Client: My target is 2,4-dihydroxyhept-2-ene-1,7-dioic acid aldolase. The site is mostly helical, with many basic and aromatic side chains.

The target sequence is: MIRSVATWKTDHAPKYLVQLCKHFAHKIEVSYSEAQGECRFVCGTVRLEADEQGLRMEATSPDLDQLQQTESVIERHLVRFAFRENLEALAWQRIDAPVETGQPHAQKVTS

The starting minibinder, 74 residues long, is: GIYFREDGAYYYIDDNGAYVEFEKKNGYTYLYYYPNEAAAYDPFSDDYEYFEFEAPAGDEALIERVKEIVRKLQ

Modelled complex:
């Protein structure tokens, strides 16, 4: 799995998080609160976090094409919902390899 | 008719096949207009219109306002 992250500074991060998650909730598998959310698209998963610094979105997908599709779907909707703040695009940045590489035998992490 | 989902949204499908969804939150109404039901269930579709406005008092006024907006889109 490969991952990317975008952060957008807004005073309304909980509003946008809830709005995005509610928008998708009858279309795909979604779970959310005002502070955290997860949207499971067929091409990848977006995890959302809202705090005083803004809205953080992390996309996770099996490959680059699906990652770009996952980034695009969440971004296009946020841009439309955030029209009053003139958001035009998100700056997605790739994150390095996951913590679990090489398939260790132990699959549980204690504390 | 107009249907109510447990997540707080109302929706209906009009005579032209448009899927119209709206909800009230914190004194505002959030309206999503899809030209057909397929667009409404496709999470990747950009083929919809989005509106925000102050929520009118009462469900009858809200529904009337939504239908007025939808009529102008058609």
């Amino acid at each position: 799995m490969i991952r990317s992250v975008a952060t957008w500074k807004t005073d309304h991060a909980p509003k946008y998080l809830v709005q995005l998650c509610k928008h998708f909730a009858h279309k795909i598998e979604v779970s959310y609160s005002e502070a955290q959310g997860e949207c499971r698209f067929v091409c990848g998963t977006v995890r959302l976090e809202a705090d005083e610094q803004g809205l953080r979105m992390e996309a996770t997908s099996p490959d680059l094409d699906q990652l770009q599709q996952t980034e695009s779907v969440i971004e296009r909707h946020l841009v439309r919902f955030a029209f009053r703040e003139n958001l035009e695009a998100l700056a997605w940045q790739r994150i390095d390899a996951p913590v679990e590489t090489g398939q260790p035998h132990a699959q549980k992490v204690t504390s | 008719g107009i249907y109510f989902r447990e997540d707080g949204a109302y929706y209906y499908i009009d005579d032209n096949g448009a899927y119209v969804e709206f909800e009230k939150k914190n004194g505002y109404t959030y309206l999503y207009y899809y030209p057909n039901e397929a667009a409404a269930y496709d999470p990747f579709s950009d083929d919809y219109e989005y509106f925000e406005f102050e929520a009118p008092a009462g469900d009858e006024a809200l529904i009337e306002r939504v239908k007025e907006i939808v009529r102008k889109l058609q």

Consultant: Every structure and outcome here is a computed prediction, and none rests on binding measurements. Each design is compared with the parent sequence, meaning the best one so far.

Client: What does F to L at position 44 do? This binder loop residue rests against the target's F41, V42, C43 and V73, with a backbone hydrogen bond to R76.

Consultant: The modelled interface is essentially unchanged, and the parent sequence stays. Leucine keeps target F41, V73 and the backbone bond but gives up V42 and C43. A smaller hydrophobic side chain seems sufficient.

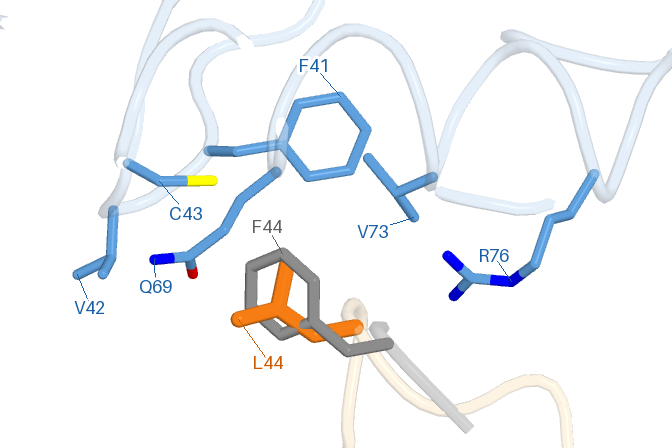
F to L at position 44 near target F41, V73 and R76, with the old side chain gray, the new one orange and target residues blue. The close-ups each come from a single predicted structure, whose polar contacts are dashed; the discussion ignores those that don't recur across predictions.

Client: And E to K at position 52? The glutamate touches target F83 and forms a salt bridge with R84.

Consultant: That is a large predicted loss, with no reliable binding pose. Reversing the charge probably turns attraction to target R84 into repulsion.

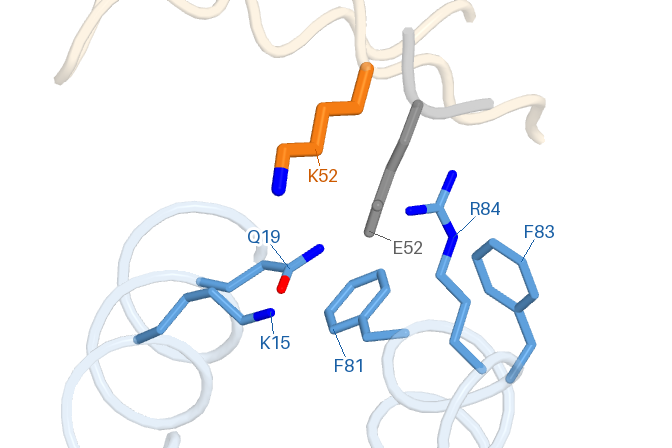
E to K at position 52, with target F81, F83 and R84.

Client: What about F to D at position 44, where the ring meets the target patch around F41 and V73?

Consultant: The modelled interface deteriorates sharply, and the binder cannot be placed with confidence. Since leucine is tolerated, the likely problem is putting a charge against a hydrophobic surface.

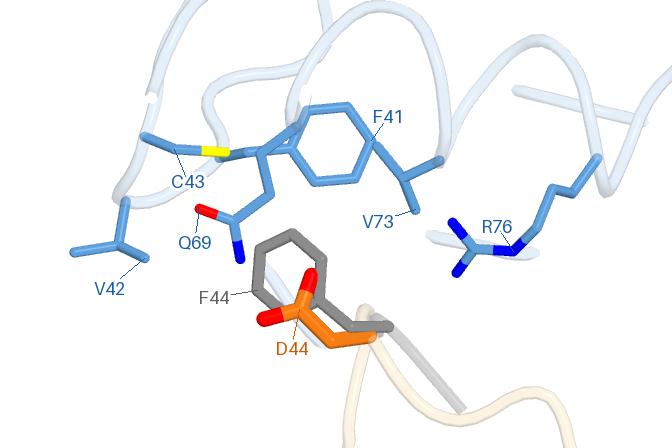
F to D at position 44, laid onto the parent's pose beside target F41, V42, C43 and V73.

Client: How does A to S at position 9 fare? This alanine, in the binder's second strand, has no consistent target contact.

Consultant: It gives a predicted gain and becomes the parent sequence. Serine has no consistent contact either. Binder D7 now touches target K22 while some contacts elsewhere disappear, so the contacts offer no clear explanation.

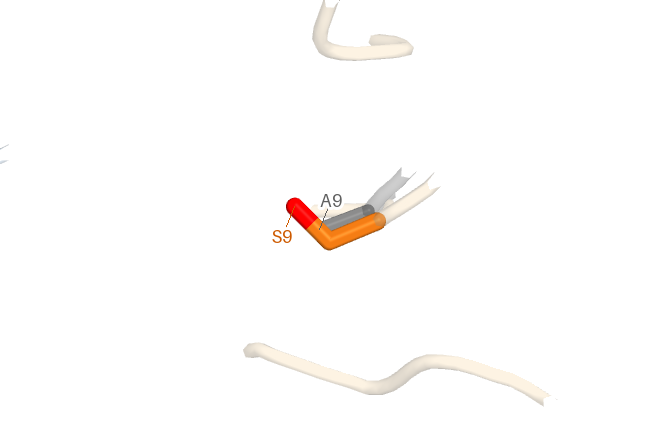
A to S at position 9, with no target residue close enough to draw.

Client: Take Y to E at position 50. This strand tyrosine hydrogen-bonds to target Q19 and lies against R80, F81 and F83.

Consultant: The predicted loss is large, and no dependable pose emerges. Despite the nearby positive charge, glutamate presumably cannot replace a broad ring against the target's phenylalanines.

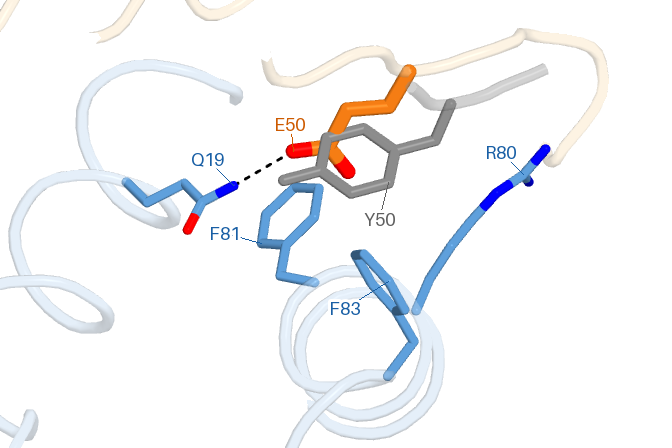
Y to E at position 50, among target Q19, R80, F81 and F83.

Client: One design combines K to Y at position 25 with Y to A at position 41. The strand lysine only grazes target V18 and E34, and the helix tyrosine grazes target K27.

Consultant: The modelled interface improves, and both mutations enter the parent sequence. Binder Y25 lies against target K15 and V18 and hydrogen-bonds to E34, while binder A41 remains peripheral. The binder's D7 and S9 also gain hydrogen bonds to target H26. The new tyrosine is a plausible contributor, but neither mutation is assessed alone.

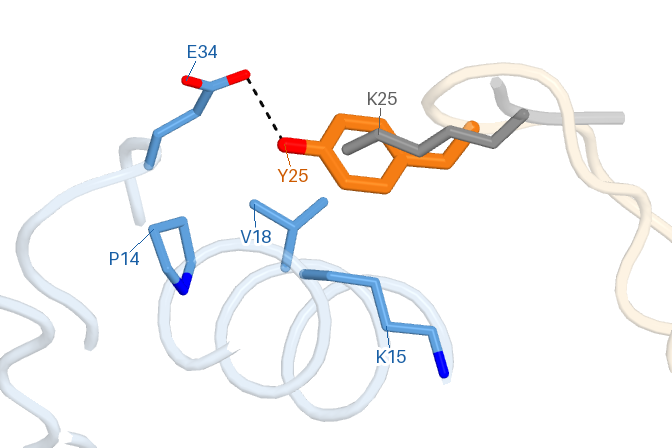
K to Y at position 25, with target K15, V18 and E34.

Client: What happens with F to I at position 44? The phenylalanine still covers target F41, V42, C43 and V73.

Consultant: There is no appreciable predicted change, so phenylalanine stays. Isoleucine retains only target V73 and the backbone bond to R76, while binder E21 and Y48 pick up contacts. Again, hydrophobic character appears to matter more than exact shape.

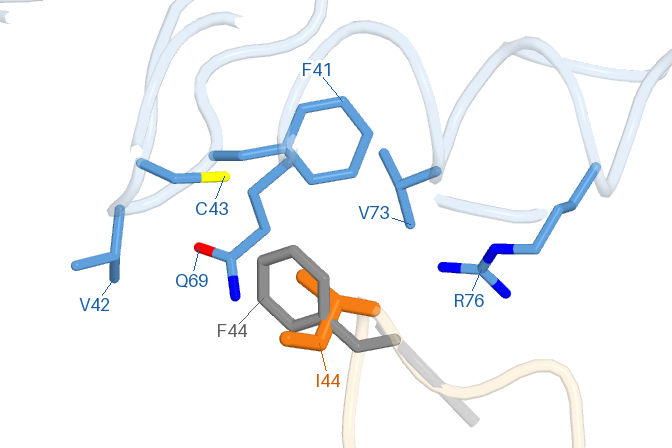
F to I at position 44, near target F41, V73 and R76.

Client: Consider Y to F at position 32 with A to V at position 41. The strand tyrosine hydrogen-bonds to target Q19 and contacts H23 and F81, while the alanine hardly reaches target K27.

Consultant: Together they bring a predicted loss. Phenylalanine keeps the ring contacts but has no hydroxyl for target Q19, and valine remains marginal. The missing hydrogen bond may be the cost, though valine could share responsibility.

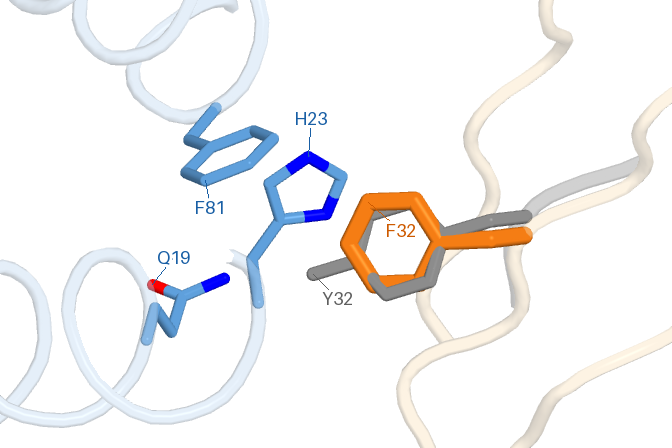
Y to F at position 32, with target Q19, H23 and F81.

Client: And R to Y at position 5, in the first strand, where arginine leans on target H26?

Consultant: This is a predicted gain, carried into the parent sequence. Tyrosine also rests on target H26, and binder E21 now touches and hydrogen-bonds to that histidine. An aromatic ring may suit the histidine better, and removing a positive charge may help beside this basic surface.

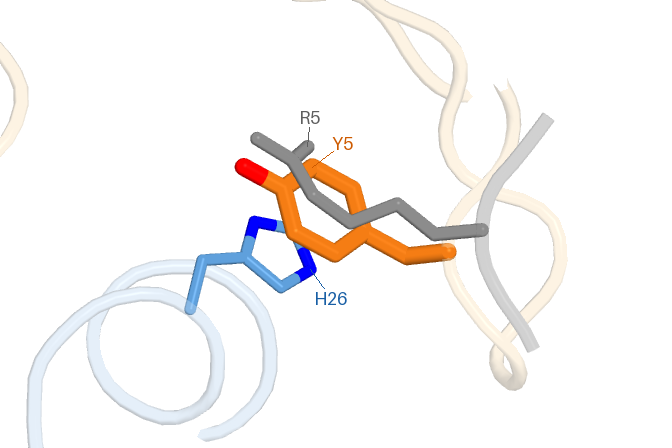
R to Y at position 5, beside target H26.

Client: What about E to R at position 23? In the parent sequence, this strand glutamate lies against target K22 and forms a salt bridge with it.

Consultant: The modelled interface deteriorates. Arginine still reaches the lysine, but the salt bridge is gone, and the like charges probably repel.

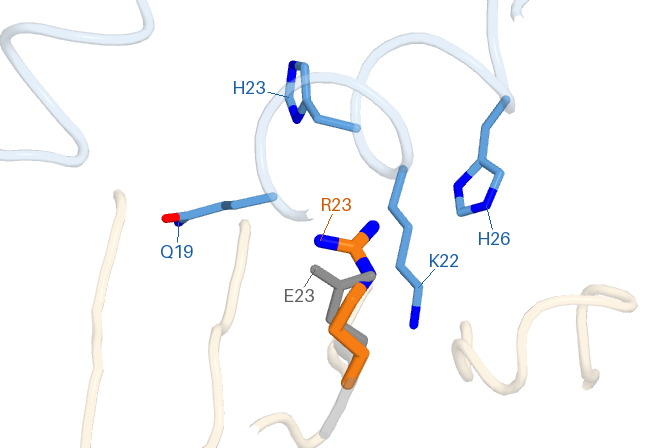
E to R at position 23, with target K22 and its neighbours.

Client: Suppose D to V at position 7 accompanies Y to W at position 25. The loop aspartate touches target K22 and H26, hydrogen-bonding to the latter. The tyrosine contacts target K15, V18 and E34.

Consultant: A large predicted loss follows. Valine makes no lasting contact. Tryptophan spreads over target K15, V18, Q19 and K22 but lacks the hydrogen bond to E34. Wider packing apparently fails to replace the polar contacts, although the two effects cannot be separated.

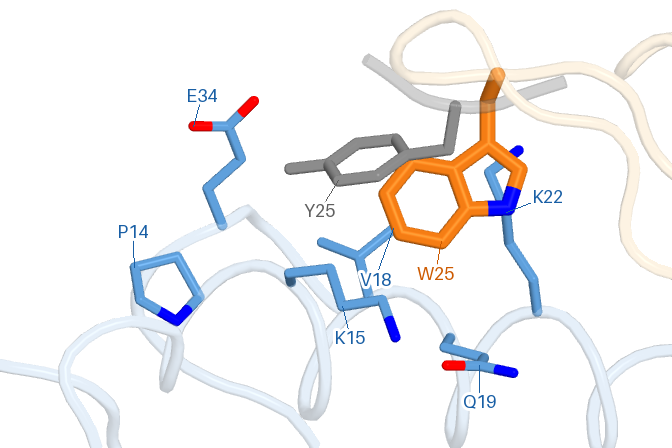
Y to W at position 25, with target K15, V18, Q19, K22 and E34.

Client: How about E to H at position 21? This strand glutamate sits against target H26 and hydrogen-bonds to it.

Consultant: Here the modelled interface deteriorates. Histidine keeps the packing without the hydrogen bond, suggesting that a carboxylate is the better partner for target H26.

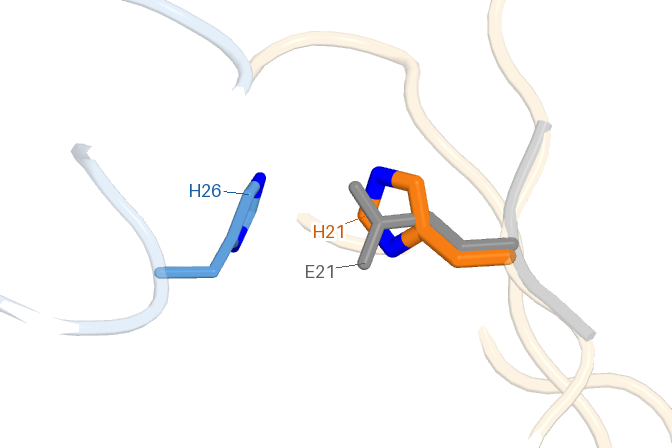
E to H at position 21, beside target H26.

Client: And I to V at position 2 with E to Q at position 21? The loop isoleucine has no stable target contact, and the glutamate has that bond to target H26.

Consultant: The pair gives a predicted loss. Valine makes no stable contact either, and glutamine only brushes target K22 and H26. This fits a preference for negative charge at position 21, though an effect of valine cannot be excluded.

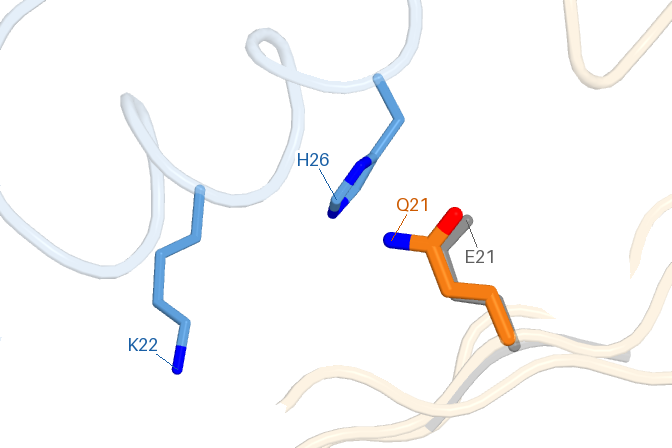
E to Q at position 21, with target K22 and H26.

Client: What comes of Y to Q at position 25 plus P to I at position 43? The tyrosine meets target K15, V18 and E34, and the loop proline nestles among target F24, K27, I28 and F41.

Consultant: The modelled interface deteriorates. Glutamine keeps only target V18, and isoleucine only target K27 and F41. Binder F44 also loses target F41. Proline may hold the loop in shape, but reduced contact at either position could explain the result.

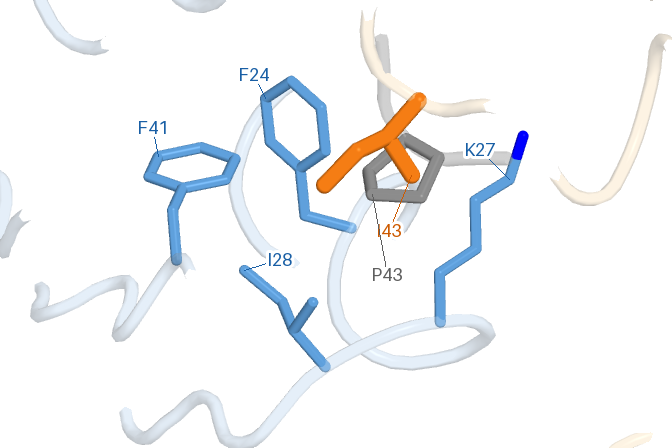
P to I at position 43, among target F24, K27, I28 and F41.

Client: What does Y to W at position 30 do? This strand tyrosine lies along target K15 and Q19.

Consultant: The prediction is about level, so the parent sequence stands. Tryptophan touches the same residues, suggesting that either ring serves.

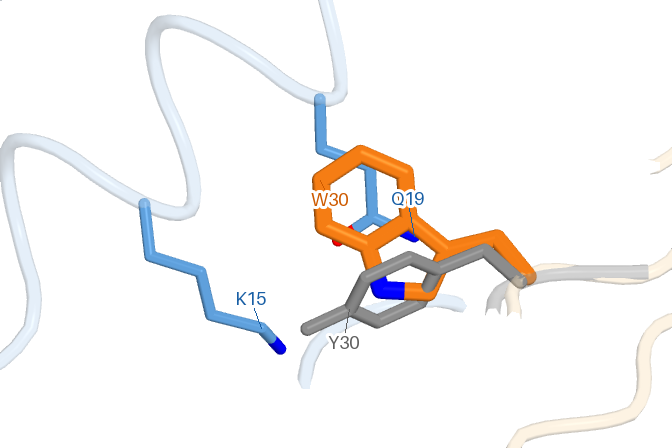
Y to W at position 30, with target K15 and Q19.

Client: And Y to T at position 5, where the ring rests on target H26?

Consultant: That is a predicted loss. Threonine scarcely reaches the histidine, which also loses its hydrogen bond with binder D7 and its packing with binder E21. A short side chain probably supports this cluster less well.

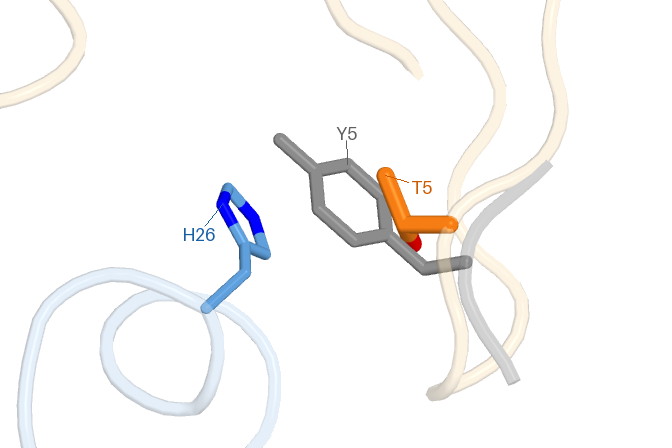
Y to T at position 5, beside target H26.

Client: What about D to W at position 46? This loop aspartate lies against target R76 in a salt bridge and has a backbone hydrogen bond to R80.

Consultant: The modelled interface deteriorates severely. Tryptophan touches both arginines, but the salt bridge and backbone bond vanish. Bulk seems a poor substitute for charge pairing here.

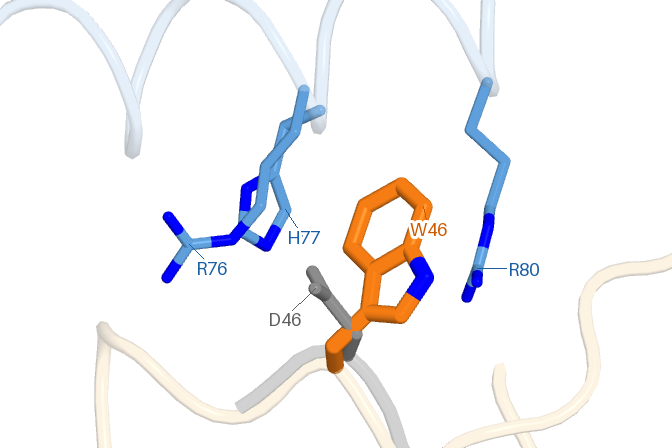
D to W at position 46, with target R76, H77 and R80.

Client: Which design is best overall?

Consultant: The one carrying R to Y at position 5, A to S at position 9, K to Y at position 25 and Y to A at position 41. It shows a large predicted gain over the start, with a confidently modelled interface.

Its sequence is: GIYFYEDGSYYYIDDNGAYVEFEKYNGYTYLYYYPNEAAAADPFSDDYEYFEFEAPAGDEALIERVKEIVRKLQ

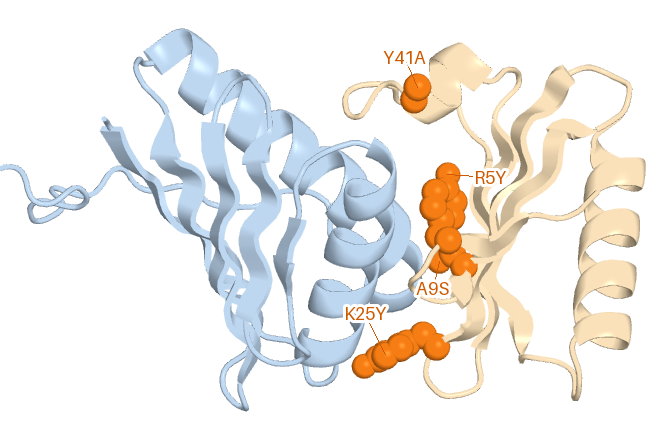
The whole final complex, with the target pale blue, the binder pale orange and side chains that differ from the start as orange spheres.

Client: So what does this target want from a binder?

Consultant: The predictions favor acidic side chains facing its basic ones: binder E23 with target K22, binder D46 with target R76, and binder E52 with target R84. Around target H26, they favor the binder's Y5 and E21, probably helped by its D7.

They also favor a sheet rich in tyrosines, which can both pack and hydrogen-bond. The evidence is clearest for binder Y50, against target F81 and F83. Support for binder Y25 and Y32 comes only from paired mutations, and position 30 accepts tryptophan too. In the binder's loop, position 44 suits a hydrophobic residue, whether F, L or I, and P43 looks worth keeping. Binder S9 is favored for no evident reason.

For predicted binding, avoid positive charges opposite target K22 or R84, acids at binder positions 44 and 50, and trading a salt bridge or hydrogen bond for bulk alone.